# Tuning a minibinder against a Nocardia YncE family protein

The target is a YncE family protein from a Nocardia species, possibly a single domain of it: MGSGSYAVDPVTKSVVGSIDSPVGGELLVVDPRTNTAFITSDSKIVVLDLAKGVYAGTIDLGHRGYWIAIDPAAGNVYVPASGTSGSAGLTVIDTATRTVKGVINIGDSAEGITADPLSHKVYVRPLASEIIVVEPCATMKCN

The starting design is an 80-residue minibinder: MIKYESDKITIEAEVDDDGVGSGSLYDKDGNVKASIAIVNVDGDKVDAVLLIRRDGKLHFAIDRDLSLEDVFETIDEYIQ

Folding the sequences together gives this model.
């Protein structure tokens, strides 16, 4: 019947979804409590449910995002505005509902972010200024 | 630091103390073709998320209980 391959490609077999993404630049965090991956891609977060092995959709950020951090105990993913988006927000995503619960103004785009899971503080490295310390759980409901 | 290099691609990844790490795969012209995130390490086996760029799309693959060599070789074969 022809010389085509009938073997299953392991990578193709494990592909669970796709989105349009003409420009690269992705970072990932994992929530170890639920085994869920959150991946920045342009203005979206891709959600992968690693426990079930499925693509669980996207979350719209409303700005370009690259840097990403997670505080699993607080139930928050943090994505600051990146590049020249014109936004100076730090988007806070609720890990349980997988929706945006708020945006904190940080005054600049970010070149890095770290979340401290013990203090629940968030340290943002802006483009042109000193590290900004944010306390999301002082102003938002956290777990 | 994890490194994998072939005549088609170079993969470099950093893995933290919790066993989570990521890296990017570049073609010969320096364009990003794929990304990998190591999301669990148990001995010589890993769970991985593969982010594969092809024709303006980002494809997501979830693989479990693989050796790092198997993951990298699979990506290398997938990336033309």
């Amino acid at each position: 019947m022809g010389s085509g391959s009938y073997a299953v490609d392991p990578v193709t077999k494990s592909v669970v979804g796709s989105i349009d993404s003409p420009v690269g630049g992705e970072l990932l965090v994992v929530d170890p409590r639920t085994n869920t991956a959150f991946i920045t891609s342009d203005s979206k977060i891709v959600v992968l449910d690693l426990a079930k092995g499925v693509y669980a959709g996207t979350i719209d950020l409303g700005h370009r995002g690259y840097w990403i951090a997670i505080d699993p105990a607080a139930g928050n993913v943090y994505v600051p505005a990146s590049g020249t988006s014109g936004s100076a927000g730090l988007t806070v995503i609720d890990t349980a509902t997988r929706t945006v619960k708020g945006v904190i103004n940080i005054g600049d785009s970010a070149e890095g972010i770290t979340a401290d899971p013990l203090s629940h503080k968030v340290y943002v490295r802006p483009l042109a200024s000193e590290i900004i310390v944010v306390e999301p759980c002082a102003t938002m409901k956290c777990n | 630091m994890i490194k994998y290099e072939s005549d088609k691609i170079t993969i470099e990844a950093e893995v933290d103390d919790d066993g989570v790490g990521s890296g990017s795969l570049y073609d010969k012209d320096g364009n990003v073709k794929a990304s990998i995130a190591i999301v669990n390490v148990d001995g010589d086996k890993v769970d991985a998320v593969l982010l594969i760029r092809r024709d303006g799309k980002l494809h997501f693959a979830i693989d479990r209980d693989l050796s790092l060599e198997d993951v990298f070789e699979t990506i290398d074969e997938y990336i033309q």

The site takes in the target's stretch from V11 to L28, along with V30, N35, I39, S41 and several residues between V46 and Y55. The binder meets it mainly through its fourth, fifth and sixth strands. All structures and outcomes here are computed, not measured. Each step mutates the baseline, the best design so far, and is compared with it.

## Step 1: L66T

Problem: What does L66T do to the predicted strength of the complex?

Solution: It weakens it greatly, leaving no reliable binding pose. Binder L66, in the sixth strand, has no stable contact with the target, so contacts do not explain the loss. The leucine may support the binder's own fold.

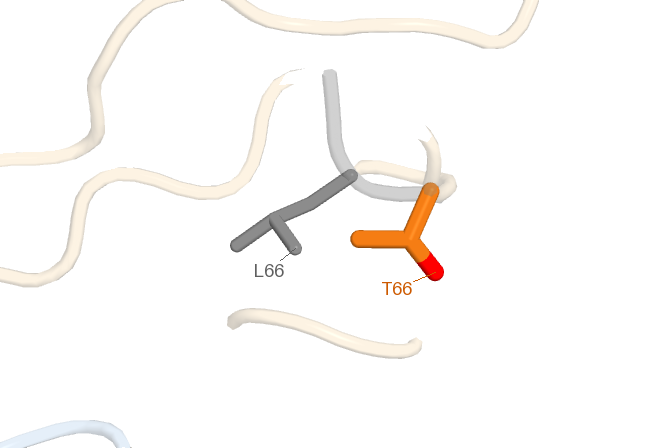
L66T is overlaid on the earlier pose, with the old side chain gray and the new one orange; target residues, blue in these close-ups, are too distant to appear. These views use one predicted model apiece and draw its polar contacts as dashes; only those that persist from model to model count as bonds in the text.

## Step 2: I52Y+K57N+I62S

Problem: Which direction does predicted binding move with I52Y+K57N+I62S?

Solution: Sharply downward, with no dependable pose. In the baseline, binder I52 has no steady target contact, K57 forms a salt bridge with target D20, and I62 lies against target V16, L48, L50 and G53. Asparagine gives up the charge and serine the hydrophobic bulk, but the three effects cannot be separated.

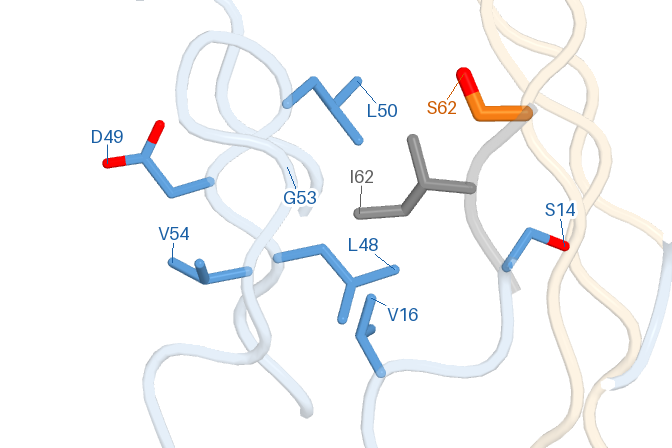
I62S is overlaid on the earlier pose near target V16, L48, L50 and G53.

## Step 3: R64T

Problem: Would swapping the baseline for the R64T variant improve our predicted hit against the target?

Solution: No, it is a major setback, and the binder's placement becomes uncertain. Binder R64, in the sixth strand, hydrogen-bonds to the backbone of target L50. Threonine is probably too short to reach it.

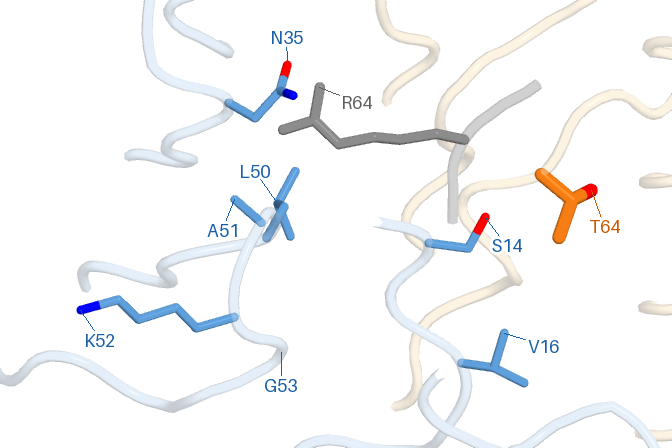
R64T is shown near target L50, A51, K52 and G53.

## Step 4: L58F

Problem: Is the L58F variant predicted to bind the target more strongly?

Solution: No, it appears to bind far more weakly, without a convincing pose. Binder L58 pairs its backbone with target I19 and rests its side chain on target E26. A rigid, larger ring may not fit without disturbing that pairing.

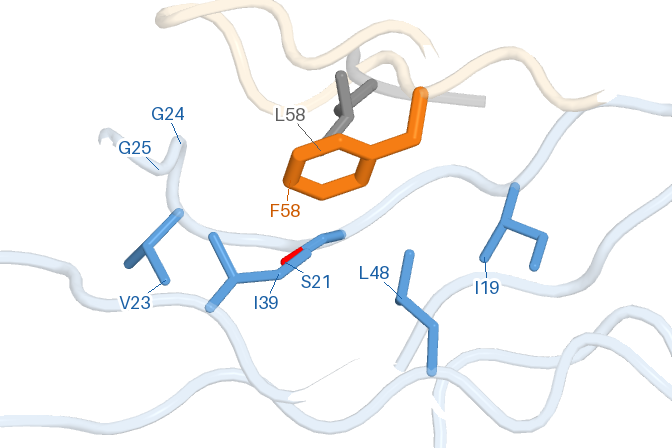
L58F is shown near target I19, S21, G24 and G25.

## Step 5: S35K

Problem: What does S35K do to the modelled strength of the complex?

Solution: It weakens it severely, and no trustworthy pose emerges. Binder S35, in the fourth strand, only grazes target E26. Lysine might seem a natural partner for that glutamate, but binder R53 already pairs with it, and a second long cation could crowd the spot.

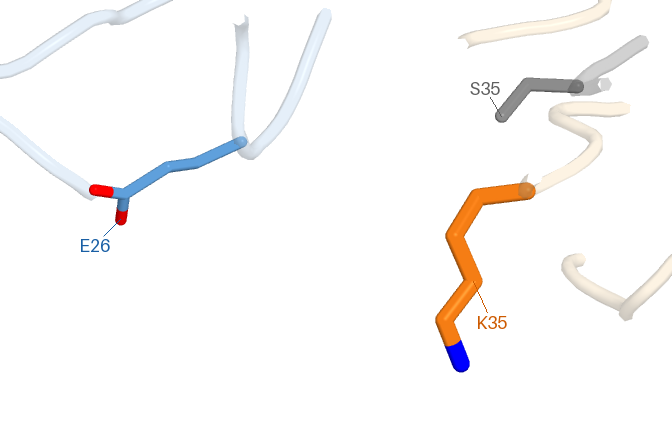
S35K is shown beside target E26.

## Step 6: F60H

Problem: Which direction does computed binding move with F60H?

Solution: Steeply downward, with the pose left unresolved. Binder F60 makes backbone hydrogen bonds with target V16 and G17 and nestles against G17, S18, I19, V46, L48 and Y55. Histidine keeps a ring, but a smaller, polar one that likely suits this hydrophobic pocket poorly.

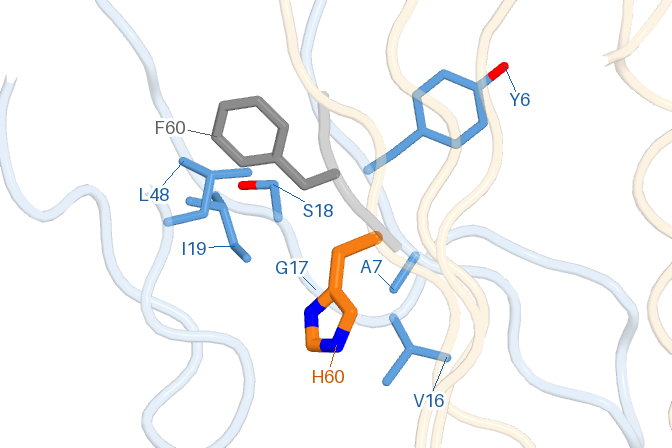
F60H is shown near target V16, G17, I19 and L48.

## Step 7: L58R+I62R+Y78F

Problem: Would adopting L58R+I62R+Y78F improve our predicted hit?

Solution: No, it is a large setback that leaves no reliable pose. Arginines replace binder L58, beside target I19 and E26, and binder I62, on the hydrophobic patch around target L48. Binder Y78, a helix residue touching target V11, loses its hydroxyl. Burying charge is a plausible cause, though no mutation is isolated.

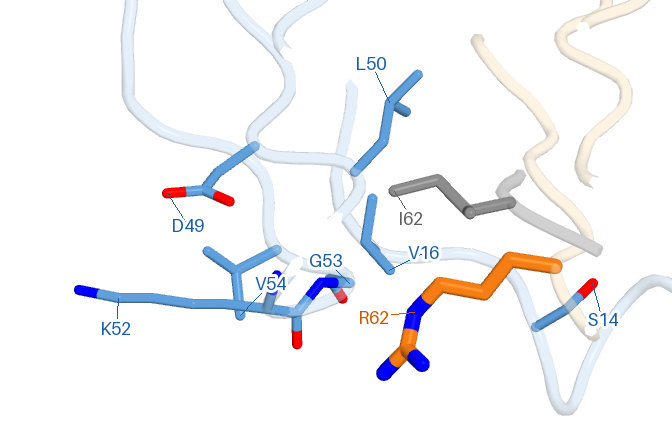
I62R is overlaid on the earlier pose near target V16, L50, G53 and V54.

## Step 8: R53A

Problem: Is the R53A variant predicted to bind more strongly?

Solution: No, it appears much weaker and has no settled pose. From the fifth strand, binder R53 hydrogen-bonds to target S21 and the backbone of S21 and P22, leans on G24, and forms a salt bridge with E26. Alanine has neither the reach nor the charge for this network.

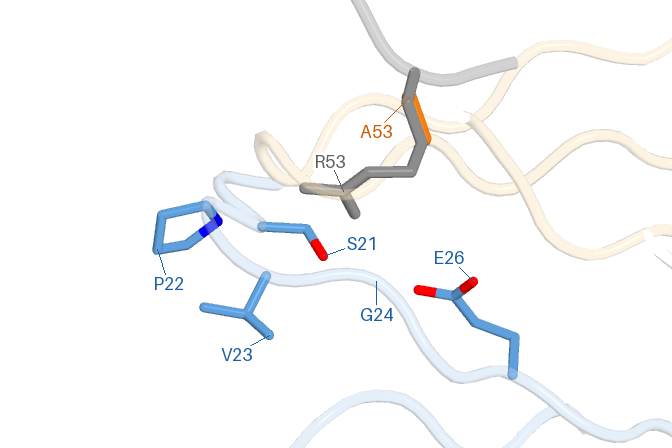
R53A is overlaid on the earlier pose near target S21, P22, G24 and E26.

## Step 9: A37K

Problem: What does A37K do to the predicted strength of the complex?

Solution: It strengthens it, and A37K joins the baseline. Binder position 37, in the fourth strand, touches target L28 before and after. Lysine's hydrocarbon stem may cover that leucine better than a methyl group does. Elsewhere, binder R64 gains a hydrogen bond to the backbone of target A51.

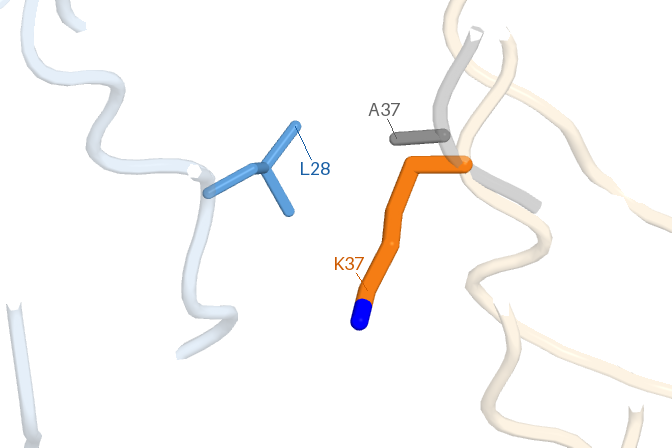
A37K is shown against target L28.

## Step 10: H59V+I62Y+Y78L

Problem: Which direction does predicted binding move with H59V+I62Y+Y78L?

Solution: Far downward, with no dependable pose. In the baseline, binder H59 touches target S18, Y78 touches target D9 and V11, and I62 fits among target V16, L48, L50, G53 and V54. Tyrosine may be too bulky for that last space, but either accompanying mutation could be responsible.

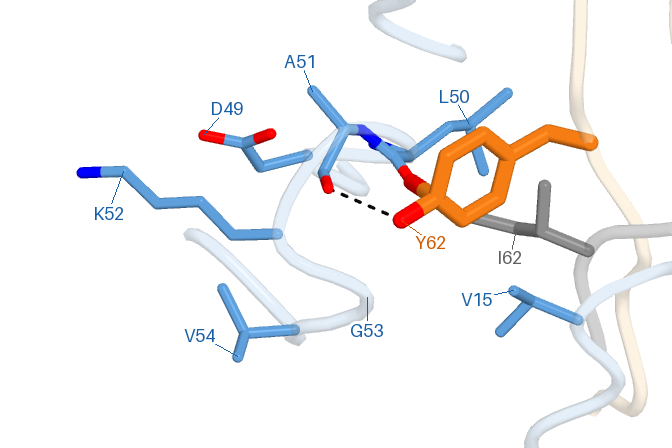
I62Y is shown near target L50, G53 and V54.

## Step 11: D63L

Problem: Would switching to the D63L variant improve our modelled hit?

Solution: Yes, it is an improvement, and the baseline now carries A37K+D63L. In the sixth strand, both the aspartate and the leucine merely brush target S14, while binder L50 gains a contact with target V11. The local contacts explain little. Leucine may help by favoring strand structure or by removing an unpaired charge.

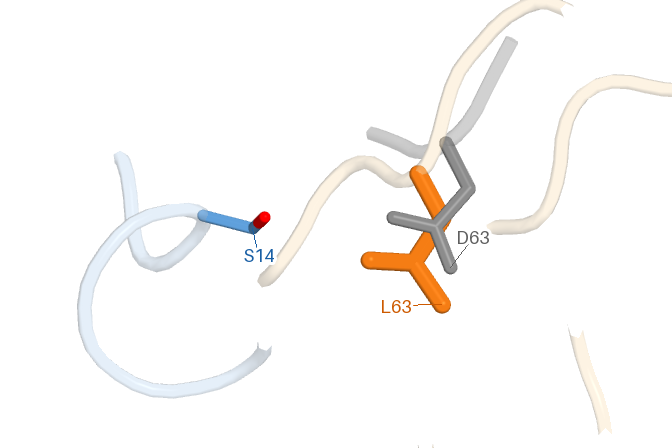
D63L is shown beside target S14.

## Step 12: R64T

Problem: On this baseline, is the R64T variant predicted to bind more strongly?

Solution: No, it appears to bind more weakly. Binder R64 now hydrogen-bonds to the backbone of target A51 and K52 and rests on G53, whereas threonine only skims target K13 and L50. The contact between binder L50 and target V11 also disappears. The penalty is milder than in step 3, perhaps because the adopted mutations steady the complex.

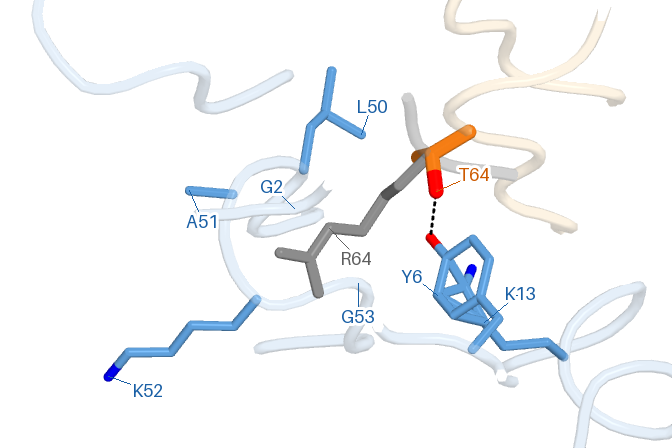
R64T is shown near target K13, L50, A51, K52 and G53.

## Step 13: L58K

Problem: What does L58K do to the computed strength of the complex?

Solution: It weakens it greatly. The pose shifts, and the lysine makes only glancing contact with target I19, S21 and V23 through E26, losing leucine's backbone pairing with I19. Despite some new contacts elsewhere, binder L51 leaves target I39, and binder R53 loses its bond to the backbone of target S21. Together with L58F, this suggests a space suited to a compact aliphatic side chain.

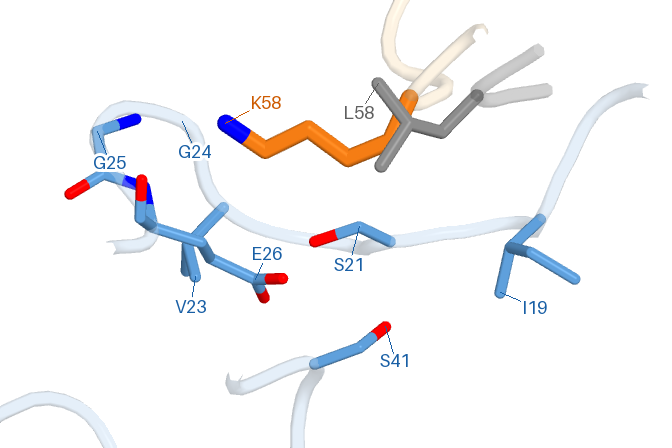
L58K is shown near target I19, S21, G24 and E26.

## Step 14: D44E+A61F+R64T

Problem: Which direction does predicted binding move with D44E+A61F+R64T?

Solution: Upward, and all three mutations join A37K+D63L in the baseline. Binder loop position 44 has no steady target contact with either side chain. Position 61 lies on target S14 and V15 before and after, now with a larger nonpolar surface. T64 gives up arginine's hydrogen bonds and just brushes target L50 and G53. Binder R53 gains contact with target G24, while binder L50 loses target V11.

Because R64T alone hurts the same baseline, the gain presumably depends on one or both of the other mutations. A61F is the likelier contributor given its location, but it is never tested alone.

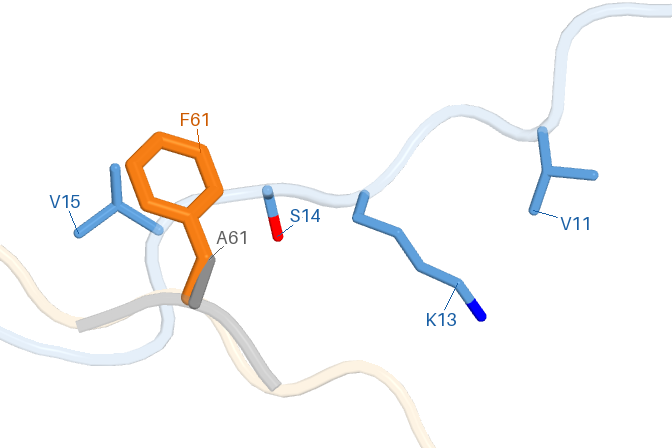
A61F is shown near target V11, K13, S14 and V15.

## Step 15: V20I

Problem: Would replacing the baseline with the V20I variant improve our predicted hit?

Solution: No, it is a setback. Binder V20, in the third strand, has no steady target contact, and isoleucine just reaches target V30. Binder V49 also picks up target L50. These added contacts do not account for the decline.

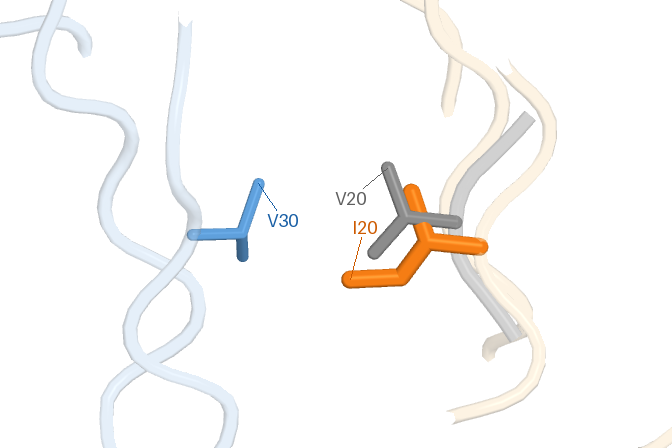
V20I is shown near target V30.

## Step 16: I9F

Problem: Is the I9F variant predicted to bind more strongly?

Solution: No, it appears to bind more weakly. Neither side chain at this binder loop position steadily touches the target, so the effect is probably indirect. Binder V49 gains target L50, but binder D47 loses its hydrogen bond to target N35, and binder R53 its contact with target G24.

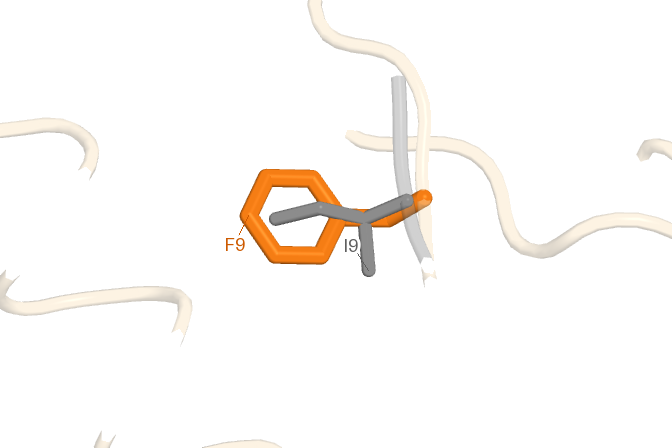
I9F is shown with the old binder overlaid on the new pose, and no target residue is near enough to appear.

## Step 17: E73L

Problem: What does E73L do to the predicted strength of the complex?

Solution: Nothing notable, so the baseline stays. This binder helix position has no steady target contact before or after. Changes elsewhere seem to cancel out: among them, binder I62 and T64 pick up target T12, while I62 lets go of target L48 and V54.

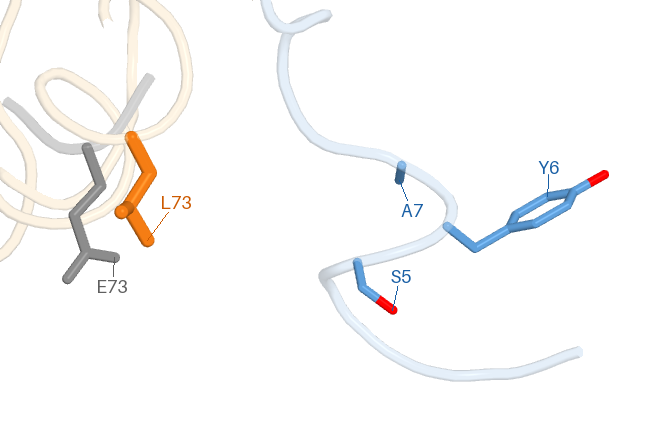
E73L is shown near target S5, Y6 and A7.

## Step 18: F60E

Problem: Which direction does modelled binding move with F60E?

Solution: Sharply downward, with no credible pose. Glutamate replaces the binder ring that sits among target I19, V46, L48 and Y55. As with F60H, the pocket appears intolerant of a polar substitute, and burying a charge would be especially costly.

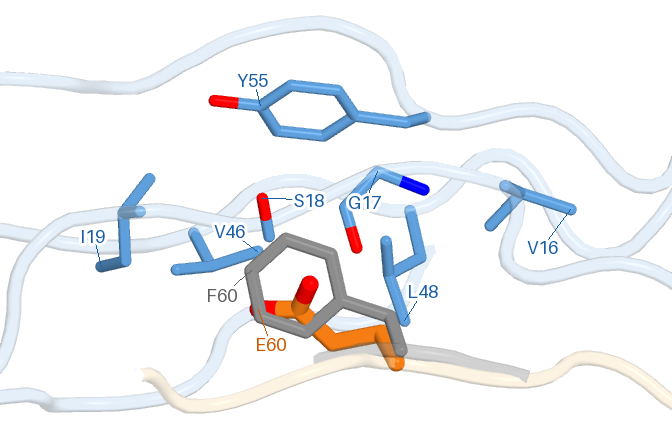
F60E is overlaid on the earlier pose near target I19, V46, L48 and Y55.

## What this target wants from a binder

The best design carries A37K+D44E+A61F+D63L+R64T. It has a confidently modelled interface and is predicted to bind far better than the starting design.

Its sequence is: MIKYESDKITIEAEVDDDGVGSGSLYDKDGNVKASIKIVNVDGEKVDAVLLIRRDGKLHFFILTDLSLEDVFETIDEYIQ

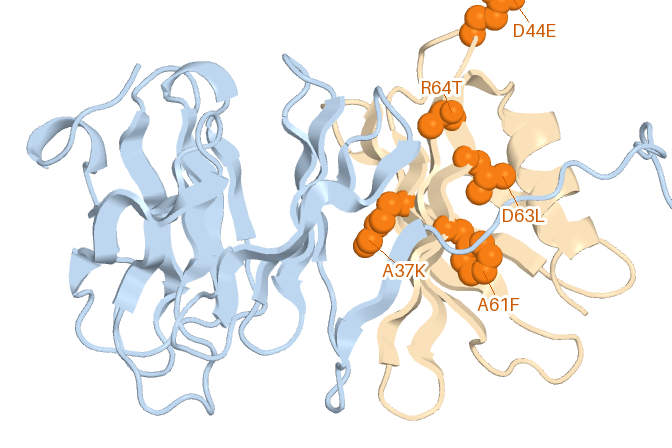
The whole final complex is shown with the target pale blue, the binder pale orange and the side chains that differ from the start as orange spheres.

The predictions favor a binder whose sixth strand pairs with the target's backbone from V16 to I19 and presents well-fitted hydrophobic side chains. That means leucine at binder position 58 and phenylalanine at 60, in the pocket around target I19, V46, L48 and Y55. Isoleucine at 62 covers target V16, L48 and L50, although its replacements are tested only in combinations. Binder V39, V49 and L51 extend the nonpolar contact across target L28, V30, I39 and L50.

Beside this core, the predictions favor arginine at binder position 53, for target S21 and E26, and the best design retains K57 opposite target D20. Lysine at 37 and leucine at 63 each help individually, while phenylalanine at 61 is supported only as part of a group. At 64, arginine beats threonine in both direct comparisons, even though the best design carries threonine.

The predictions disfavor polar residues at binder position 60, a ring or a positive charge at 58, a truncated side chain at 53, and lysine at 35. They also argue for caution at binder positions 9, 20 and 66, where mutations lower predicted binding despite little or no contact with the target.